# Changing a nanobody against ribosomal protein bL21

The target is large ribosomal subunit protein bL21 from Chloroflexus aggregans: MYAIIRDRGMQYRVEPGQVLTIDLLKAEPGSQIELGEVLLVGNGEQVKIGSPLVEGAVVRAEVLGEKKGEKIVVFRYRNKTRYRRRTGHRQRYTQIRISEIVA

The starting nanobody, numbered sequentially along its chain: QVQLVESGGGLVQAGGSLRLSCAASGSISSVILMGWYRQAPGKQRELVATILSNGDTNYADSVKGRFTISRDNAKNTVYLQMNSLKPEDTAVYYCRHLYQEGSRGYDYWGQGTQVTVSS

Predicted starting complex, target first:
Amino acid sequence: MYAIIRDRGMQYRVEPGQVLTIDLLKAEPGSQIELGEVLLVGNGEQVKIGSPLVEGAVVRAEVLGEKKGEKIVVFRYRNKTRYRRRTGHRQRYTQIRISEIVA
Amino acid sequence: QVQLVESGGGLVQAGGSLRLSCAASGSISSVILMGWYRQAPGKQRELVATILSNGDTNYADSVKGRFTISRDNAKNTVYLQMNSLKPEDTAVYYCRHLYQEGSRGYDYWGQGTQVTVSS
């Protein structure tokens, strides 16, 4: 059984037990979350296609924790001094594990 | 198949310290997460601390500043240093390893080790 989900503009094909890295969520590590934008559910040869969402379908996942991406450099300027400031930045993500697909 | 063995639990007075170890045996895939969870009598199992493959750590608010998770990748071992222990920390502590094979995570849990903190 698998699903196609949409989360904050990104689509994912998911299966139970799968680990994903998604955009940062405000959720505690160890908590359960629901990903409710289910576009499609496949189960063997049967396919439910949403219009746009499959009604009553949700994907449940465990929050594993926050994961930081690769460091990038951000340049900043001050108007009056022409000062250059180099700032390091790491994009923040949430790592989740798919618990189940409820269709 | 992977088997996990926890050690280092026991009885300790409040304010004391313990160090838990959890070693994995068997064939090991890529590690996603190693961690410690605990369950007190009559309560649900809760996350204590985790360490991700890139070294990033997460802690429950109740243990921040007192507990430190670390790992030794060469030994496939995760540790939990528990300082300033409180009676509220009394629980069975479970080790968890989450390995990745392809896109799937494979969960393994230890049998648990008792930690008892007396007042």
């Amino acid at each position: 059984m698998y699903a196609i989900i949409r989360d904050r503009g990104m689509q994912y094909r998911v299966e139970p037990g799968q680990v994903l890295t998604i955009d940062l969520l405000k959720a505690e590590p160890g908590s359960q979350i629901e990903l409710g934008e289910v576009l499609l559910v496949g189960n063997g040869e049967q396919v439910k296609i949403g219009s746009p969402l499959v009604e009553g379908a949700v994907v449940r996942a465990e929050v594993l924790g926050e994961k930081k991406g690769e460091k990038i450099v951000v340049f900043r300027y001050r108007n009056k001094t022409r000062y250059r400031r180099r700032t390091g930045h790491r994009q923040r993500y949430t790592q989740i594990r798919i618990s189940e697909i409820v269709a | 198949q992977v088997q996990l063995v926890e050690s280092g639990g026991g009885l300790v007075q409040a304010g004391g310290s313990l160090r838990l170890s959890c070693a994995a045996s068997g064939s090991i895939s890529s590690v996603i997460l190693m961690g410690w969870y605990r369950q007190a009598p009559g309560k649900q199992r809760e996350l204590v601390a985790t360490i991700l493959s890139n070294g990033d750590t997460n802690y429950a608010d109740s243990v921040k500043g007192r507990f430190t998770i670390s790992r030794d990748n060469a030994k496939n071992t995760v540790y939990l240093q528990m300082n300033s222990l409180k009676p509220e920390d009394t629980a069975v502590y479970y080790c968890r390893h989450l390995y990745q094979e392809g896109s799937r995570g494979y969960d393994y849990w230890g049998q648990g080790t008792q930690v008892t903190v007396s007042s």

Every structure here is a model, and every binding outcome is a prediction drawn from a modelled interface rather than a measurement.

## D56Y

Problem: The starting binder has no reliable docked position, so its CDR2 residue Asp56 has no known partner. Does D56Y sacrifice predicted binding strength?

Solution: No, predicted strength is roughly preserved. Tyr56 finds no consistent contact with the target, and the starting design remains the current lead.

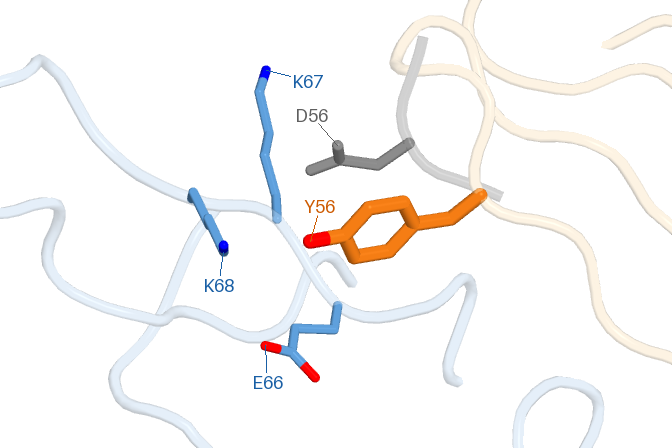
D56Y near the target's Glu66, Lys67 and Lys68, with the old side chain gray, the new one orange and target residues blue. Each close-up shows one of several predicted models, with close polar atoms joined by dashes; the discussion ignores those that don't recur across predictions.

## N58L

Problem: The binder's Asn58, also in CDR2, has no established contacts either. Judge the N58L mutant: does predicted binding drop?

Solution: Yes, it drops. Leucine replaces a polar amide with a hydrophobic branch, but the docking stays uncertain, so contacts cannot explain the loss.

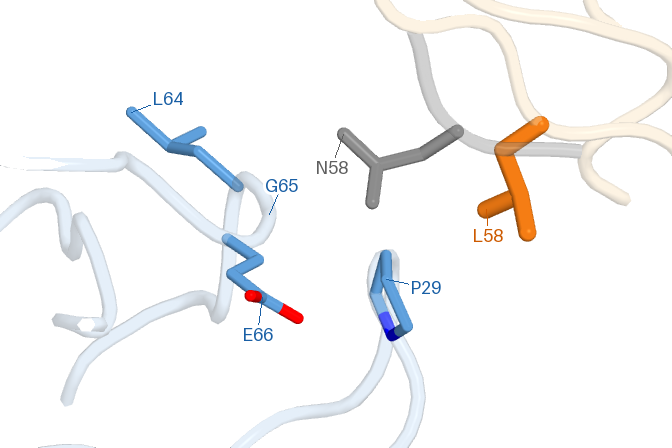
N58L beside the target's Pro29, Leu64, Gly65 and Glu66.

## N58L/L98Q

Problem: The same change now comes with a polar replacement for the binder's Leu98 in CDR3, whose partners are unknown. Could N58L/L98Q give a tighter predicted hold?

Solution: No, a looser one. The binder still fails to settle, and since N58L does poorly alone, Gln98 need not be responsible.

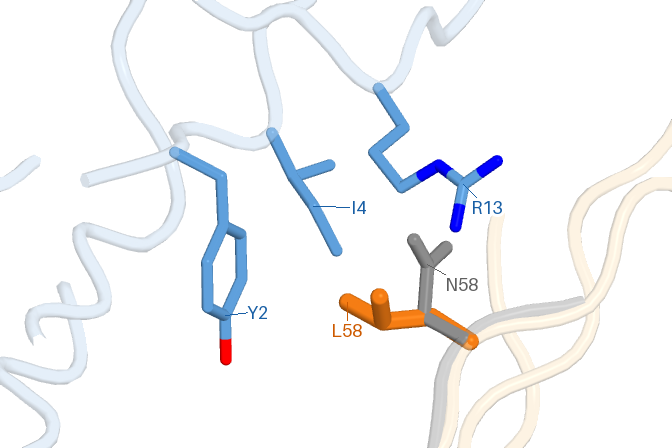
N58L with the target's Tyr2, Ile4 and Arg13, the old binder overlaid on the new pose.

## I32Q/D107W

Problem: Neither Ile32 in the binder's CDR1 nor Asp107 in CDR3 has a defined partner. What is the predicted verdict on I32Q/D107W?

Solution: Detrimental. One position turns polar and the other trades charge for bulk, but no dependable complex emerges to show which matters.

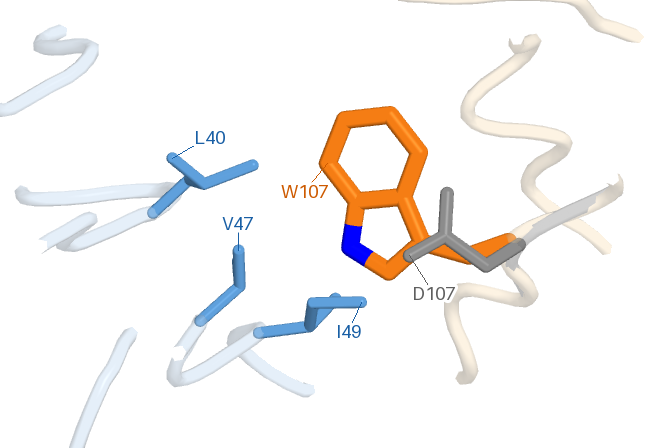
D107W with the target's Leu40, Val47 and Ile49, the old binder overlaid on the new pose.

## L52F/N58K

Problem: The binder's Leu52 and Asn58, both in CDR2, lack assigned contacts. Does L52F/N58K sacrifice predicted binding strength?

Solution: Yes, predicted strength is sacrificed. With the added ring and positive charge, placement remains unresolved, as does the cause.

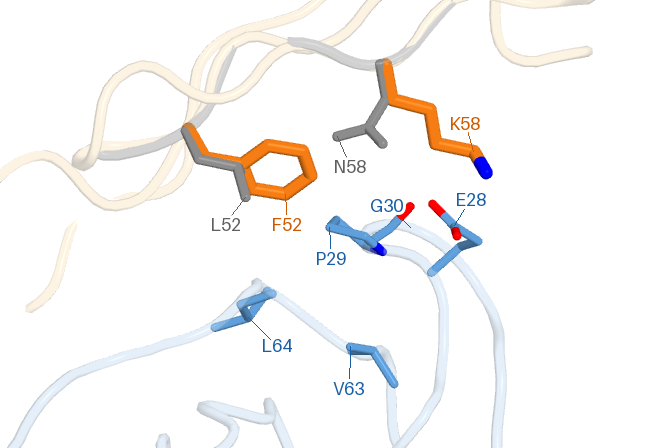
L52F/N58K near the target's Glu28, Pro29 and Leu64, the old binder overlaid on the new pose.

## I32L/N58I

Problem: Return to the binder's Ile32 and Asn58, still without known partners. Judge I32L/N58I: does predicted binding drop?

Solution: Yes, it drops, again without trustworthy docking. Every mutant so far with a bulkier residue 58 fares worse, although only N58L tests that position alone.

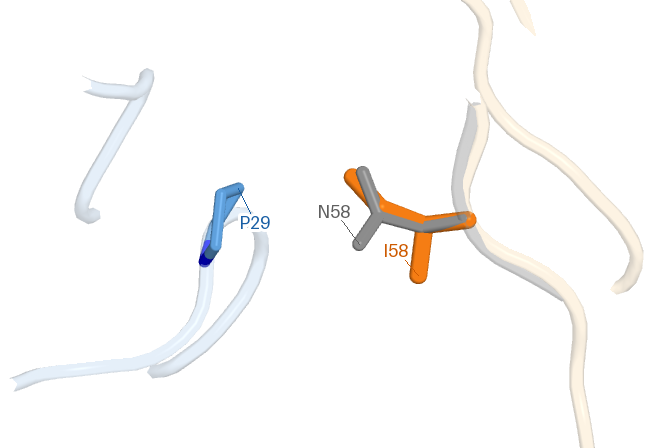
N58I beside the target's Pro29, the old binder overlaid on the new pose.

## D56E/L98V

Problem: Here the binder's Asp56 lengthens and Leu98 shortens, neither having a defined contact. Could D56E/L98V tighten the predicted hold?

Solution: No, it loosens. Both changes are conservative, and the model stays too uncertain to suggest a reason. The starting design is still the current lead.

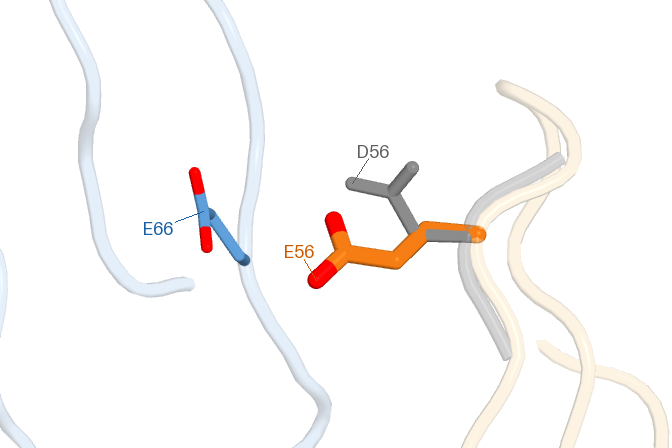
D56E beside the target's Glu66, the old binder overlaid on the new pose.

## T50S/S103T

Problem: The binder's Thr50 in CDR2 loses a methyl group and Ser103 in CDR3 gains one; neither has established partners. What is the predicted verdict on T50S/S103T?

Solution: Neutral. Ser50 grazes the target's Leu64, and Thr103 hydrogen bonds to the target's Val19, backbone to backbone. These contacts bring no clear advantage, so neither change is kept.

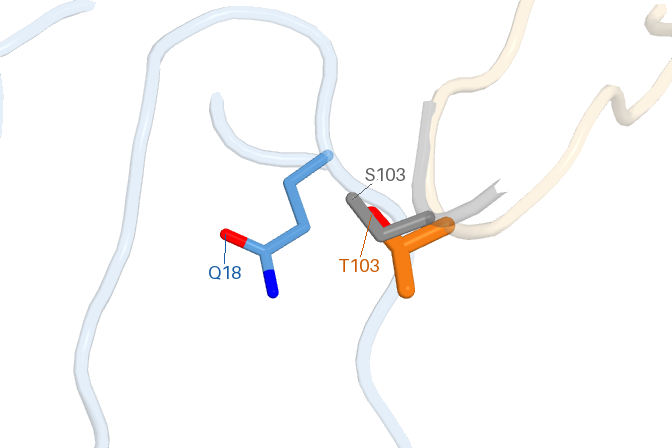
S103T next to the target's Gln18.

## S53D/R104Y

Problem: The binder's Ser53 in CDR2 and Arg104 in CDR3 likewise have no known partners. Does S53D/R104Y sacrifice predicted binding strength?

Solution: No, predicted strength improves greatly, and this mutant becomes the current lead. Tyr104 lies against the target's Glu15, Gly17 and Gln18 and hydrogen bonds to Glu15, while Asp53 brushes the target's Lys67. A flat ring with a hydroxyl may anchor CDR3 better than a flexible arginine, and an acid suits a neighboring lysine. Neither change is tested alone, so the credit belongs to the pair.

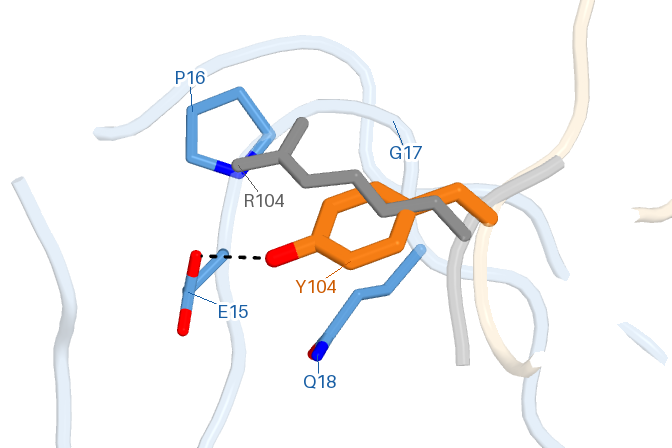
R104Y against the target's Glu15, Pro16, Gly17 and Gln18.

## G105Q

Problem: In the current lead, the backbone of CDR3's Gly105 hydrogen bonds to the target's Gly17 backbone and to its Arg97. Judge G105Q: does predicted binding drop?

Solution: Yes, it drops. Gln105 instead meets the target's Gln18 and Val19, bonding to the Val19 backbone, and the binder shifts. It gains contacts at the target's Pro29, Gly30 and Leu64 backbone, but its Leu52 and Leu98 leave Leu64, and its Gln100 leaves Val19. Glycine probably permits a close approach that a side chain obstructs.

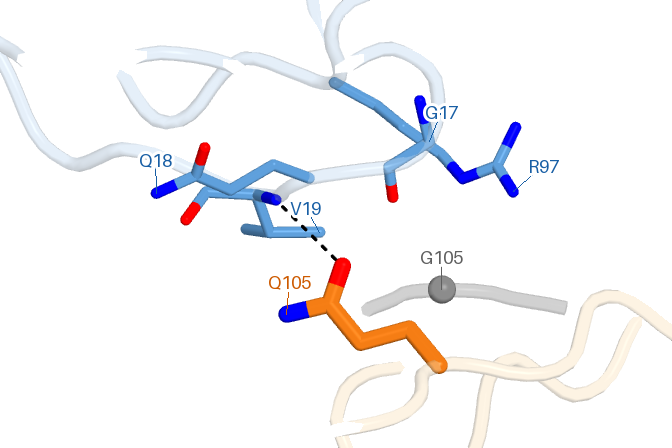
G105Q among the target's Gly17, Gln18, Val19 and Arg97.

## D56Y/E101Y

Problem: The binder's Asp56 only skims the target's Glu66, and Glu101 in CDR3 has no lasting contact. Could D56Y/E101Y give a tighter predicted hold?

Solution: Yes, a tighter hold, and both changes enter the current lead. Tyr56 rests on the target's Pro29, Gly65 and Glu66, while Tyr101 stays unengaged. The binder's Asn54 gains a hydrogen bond to the Glu66 backbone, though its Gln100 slips off the target's Val19. The contacts suggest a role for Tyr56, without isolating it. D56Y is neutral in the starting design, perhaps because its benefit depends on an already seated binder.

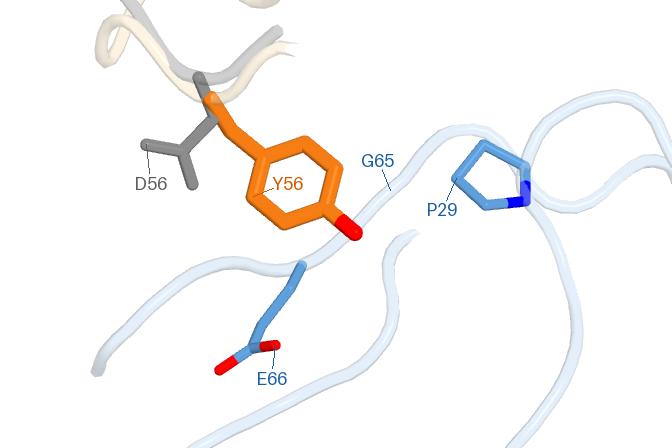
D56Y beside the target's Pro29, Gly65 and Glu66.

## L33S

Problem: Leu33, in the binder's CDR1, sits against the target's Leu64. What is the predicted verdict on L33S?

Solution: Strongly detrimental. Ser33 makes no steady contact, the binder's Asn54 loses its bond to the target's Glu66, and its Tyr56 leaves the target's Gly65. Serine is probably too short and polar to cover Leu64, and that hydrophobic contact may also steady CDR2.

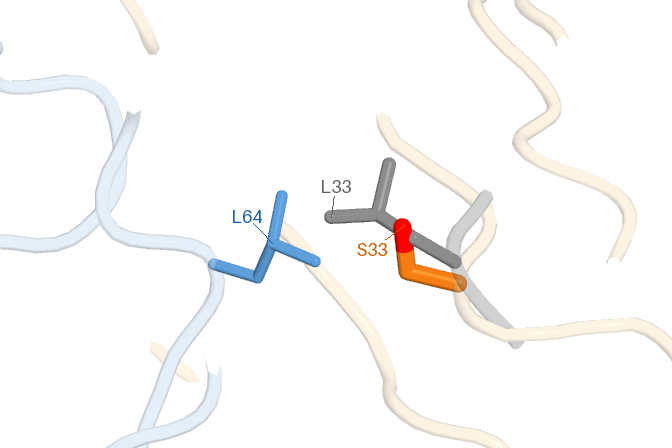
L33S facing the target's Leu64.

## I32L/G105W

Problem: The binder's Ile32 touches the target's Val19, and its Gly105 backbone bonds to the target's Gly17 and Arg97. Does I32L/G105W sacrifice predicted binding strength?

Solution: Yes, severely, and the model can no longer place the binder reliably. Tryptophan is a plausible cause, since even glutamine is unfavorable at 105, but Leu32 may contribute.

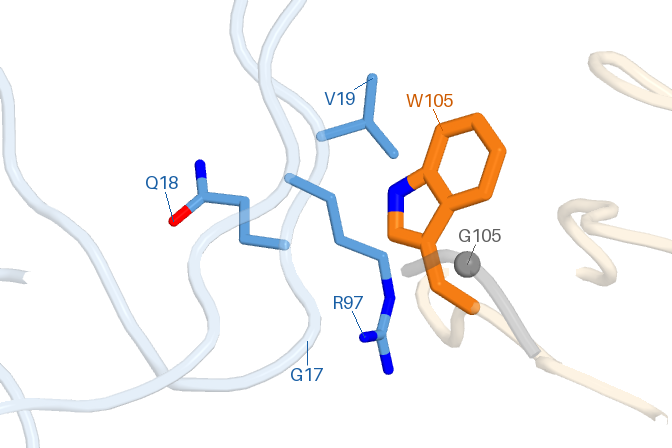
G105W with the target's Gly17, Gln18, Val19 and Arg97.

## N58G

Problem: The binder's Asn58 now lies against the target's Pro29. Judge N58G: does predicted binding drop?

Solution: No, it climbs, and Gly58 joins the current lead. Glycine only grazes Pro29, and the binder's Tyr56 also leaves that proline, but its Gln100 regains the target's Val19. Removing the side chain may let the binder settle better elsewhere, which fits the poor showing of bulkier residues here.

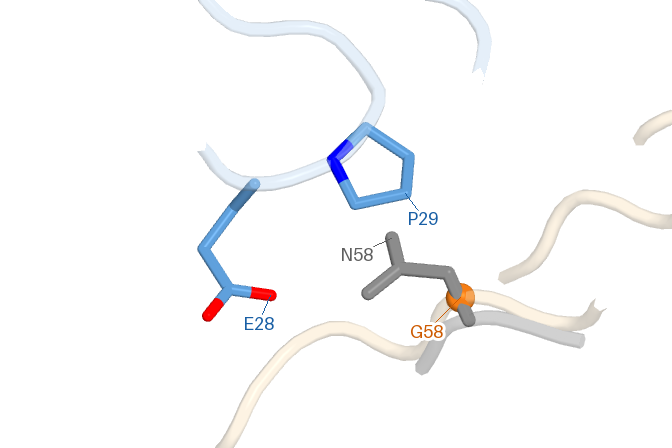
N58G near the target's Glu28 and Pro29.

## I32S/G58Y

Problem: The binder's Ile32 contacts the target's Val19, while its Gly58 is just within reach of the target's Pro29. Could I32S/G58Y tighten the predicted hold?

Solution: No, it becomes far looser. Ser32 has no stable partner, Tyr58 presses on the target's Glu28 and Pro29, and the binder shifts, its Leu52 parting from the target's Lys67. Lost hydrophobic contact at 32, added bulk at 58, or both could be responsible.

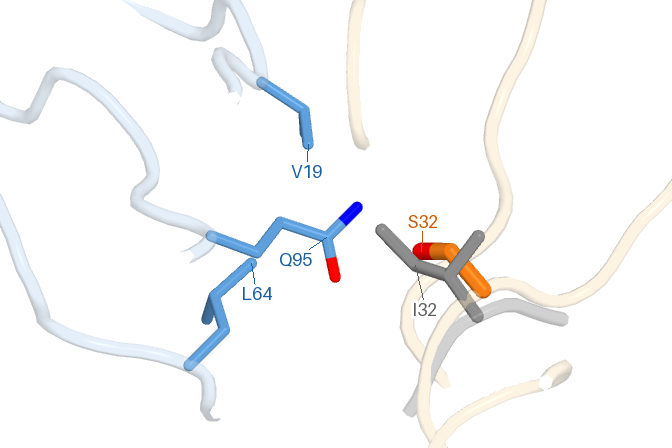
I32S near the target's Val19, Leu64 and Gln95.

## G105Y/Y106E

Problem: The binder's Gly105 bonds to the target's Gly17 and Arg97, and its Tyr106 lightly touches that arginine. What is the predicted verdict on G105Y/Y106E?

Solution: Strongly detrimental. Tyr105 meets the target's Gln18 and Val19 and keeps the Arg97 bond, but loses the one to Gly17. Glu106 forms no salt bridge, merely brushing Arg97. The binder's framework gains contacts with the target's Glu62, Pro29 and Gly30, while its Ile32, Leu52 and Leu98 lose Val19, Lys67 and Leu64, respectively. The resemblance to G105Q suggests crowding at 105, though Glu106 cannot be excluded.

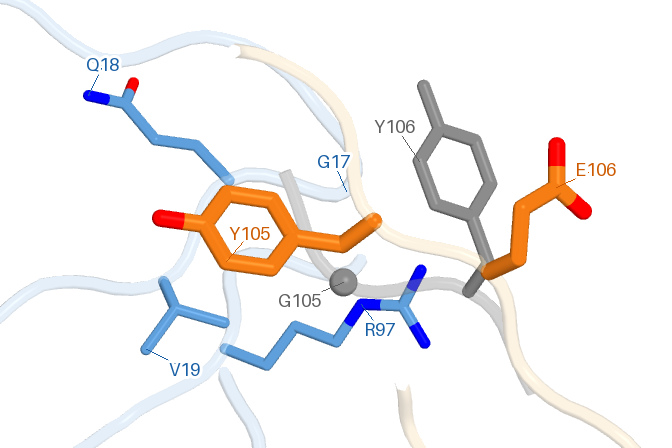
G105Y/Y106E among the target's Gly17, Gln18, Val19 and Arg97.

## Y56D

Problem: The binder's Tyr56 covers the target's Gly65 and Glu66. Does reverting it with Y56D sacrifice predicted binding strength?

Solution: Yes, by a large margin. Asp56 scarcely reaches Glu66, and the binder's Asn54 loses both its bond to that residue's backbone and its contact with the target's Lys67. This mutant isolates the value of Tyr56. Its ring likely fits the flat surface at Gly65, whereas aspartate is short and shares Glu66's negative charge.

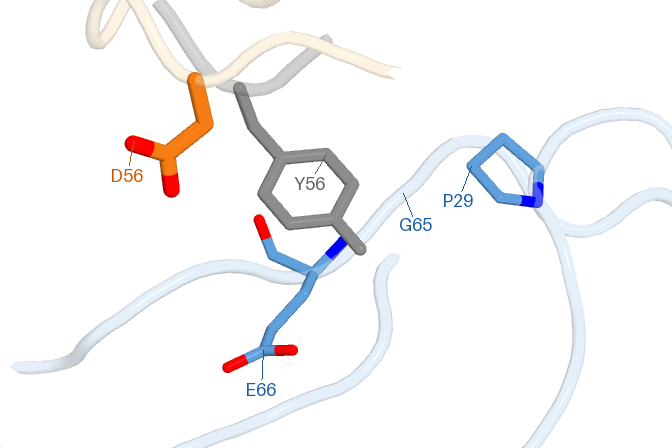
Y56D beside the target's Pro29, Gly65 and Glu66.

## Y56R

Problem: Start again from the binder's Tyr56, lying across the target's Gly65 and Glu66. Judge Y56R: does predicted binding drop?

Solution: Yes, it drops, though less than with aspartate. Arg56 leans on Glu66 and forms a salt bridge with it, but gives up Gly65 and approaches the target's positively charged Arg92. Complementary charge apparently cannot replace the ring's fit.

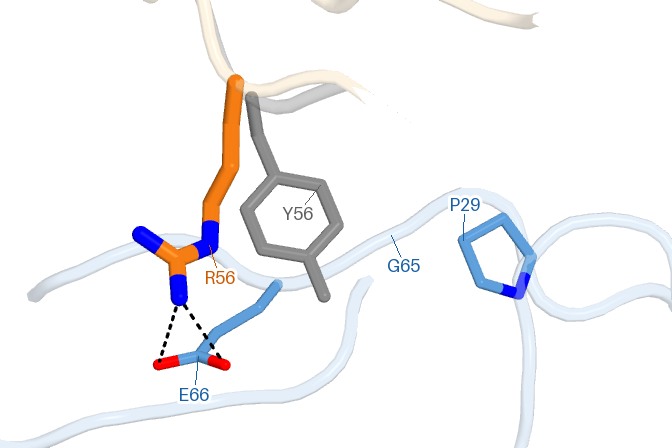
Y56R beside the target's Pro29, Gly65 and Glu66.

## L98W/Y106F

Problem: The binder's Leu98 nestles against the target's Leu64 and Arg97, and its Tyr106 skims Arg97. Could L98W/Y106F give a tighter predicted hold?

Solution: No, a much looser one, with no credible docking left. Tryptophan may overfill the space that leucine occupies, but the loss of Tyr106's hydroxyl is not tested separately.

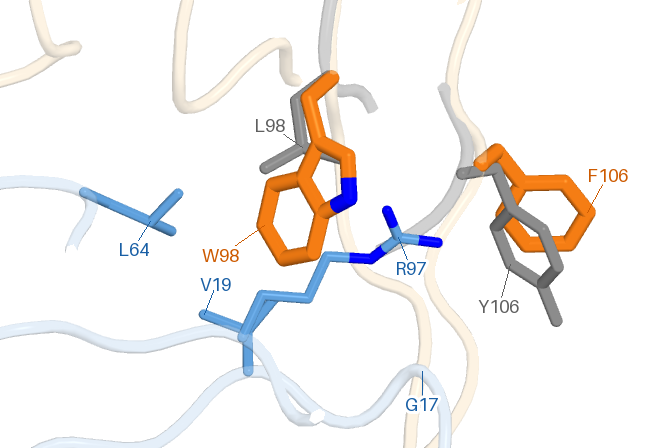
L98W/Y106F with the target's Gly17, Val19, Leu64 and Arg97, the mutant overlaid on the earlier design's pose.

## What the predictions favor

The best design carries S53D/D56Y/N58G/E101Y/R104Y. It has a confidently modelled interface and is predicted to bind far better than the start.

Its sequence is: QVQLVESGGGLVQAGGSLRLSCAASGSISSVILMGWYRQAPGKQRELVATILDNGYTGYADSVKGRFTISRDNAKNTVYLQMNSLKPEDTAVYYCRHLYQYGSYGYDYWGQGTQVTVSS

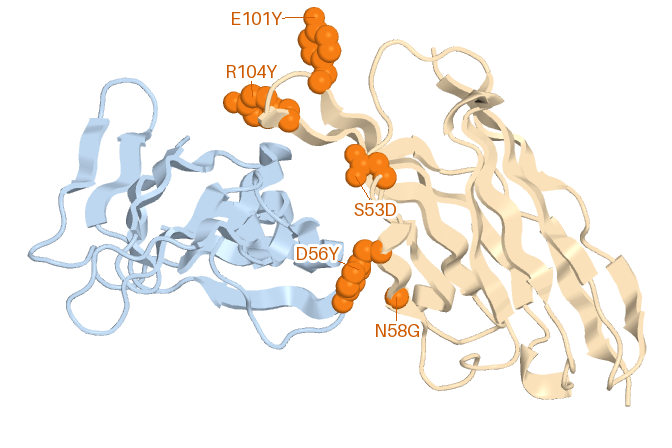
The whole final complex, with the target pale blue, the binder pale orange and side chains that differ from the start as orange spheres.

The predictions favor moderately sized hydrophobic side chains over the target's Leu64 and Val19. The binder's Leu33, Leu52 and Leu98 surround Leu64, while its Ile32 and Gln100 meet Val19. Of these, only Leu33 is tested alone, and serine there is costly.

Along the target's Glu15 to Val19 stretch, they favor a close-lying CDR3. The binder's Ser103 and Gly105 pair with the backbone of Val19 and Gly17, and its Tyr104 supplies a flat ring and a hydrogen bond to Glu15. Position 105 seems to need glycine.

At the target's Gly65 to Lys67, they favor tyrosine at binder position 56, with Asn54 bonding to the Glu66 backbone and glycine at 58 leaving room near the target's Pro29. Salt bridges complete the modelled site: the binder's Asp53, Arg96 and Asp107 pair with the target's Lys67, Glu62 and Arg97, respectively, although Arg96 also sits near the like charge of Arg97. Tyr101 has no demonstrated role.

The predictions argue against side chains at binder position 105, bulk at 58, a charged replacement for Tyr56 and a small polar residue at 33. Less certainly, they discourage shrinking Ile32 or enlarging Leu98. New contacts toward the target's Pro29 do not pay when they come at the expense of those on Leu64 and Val19.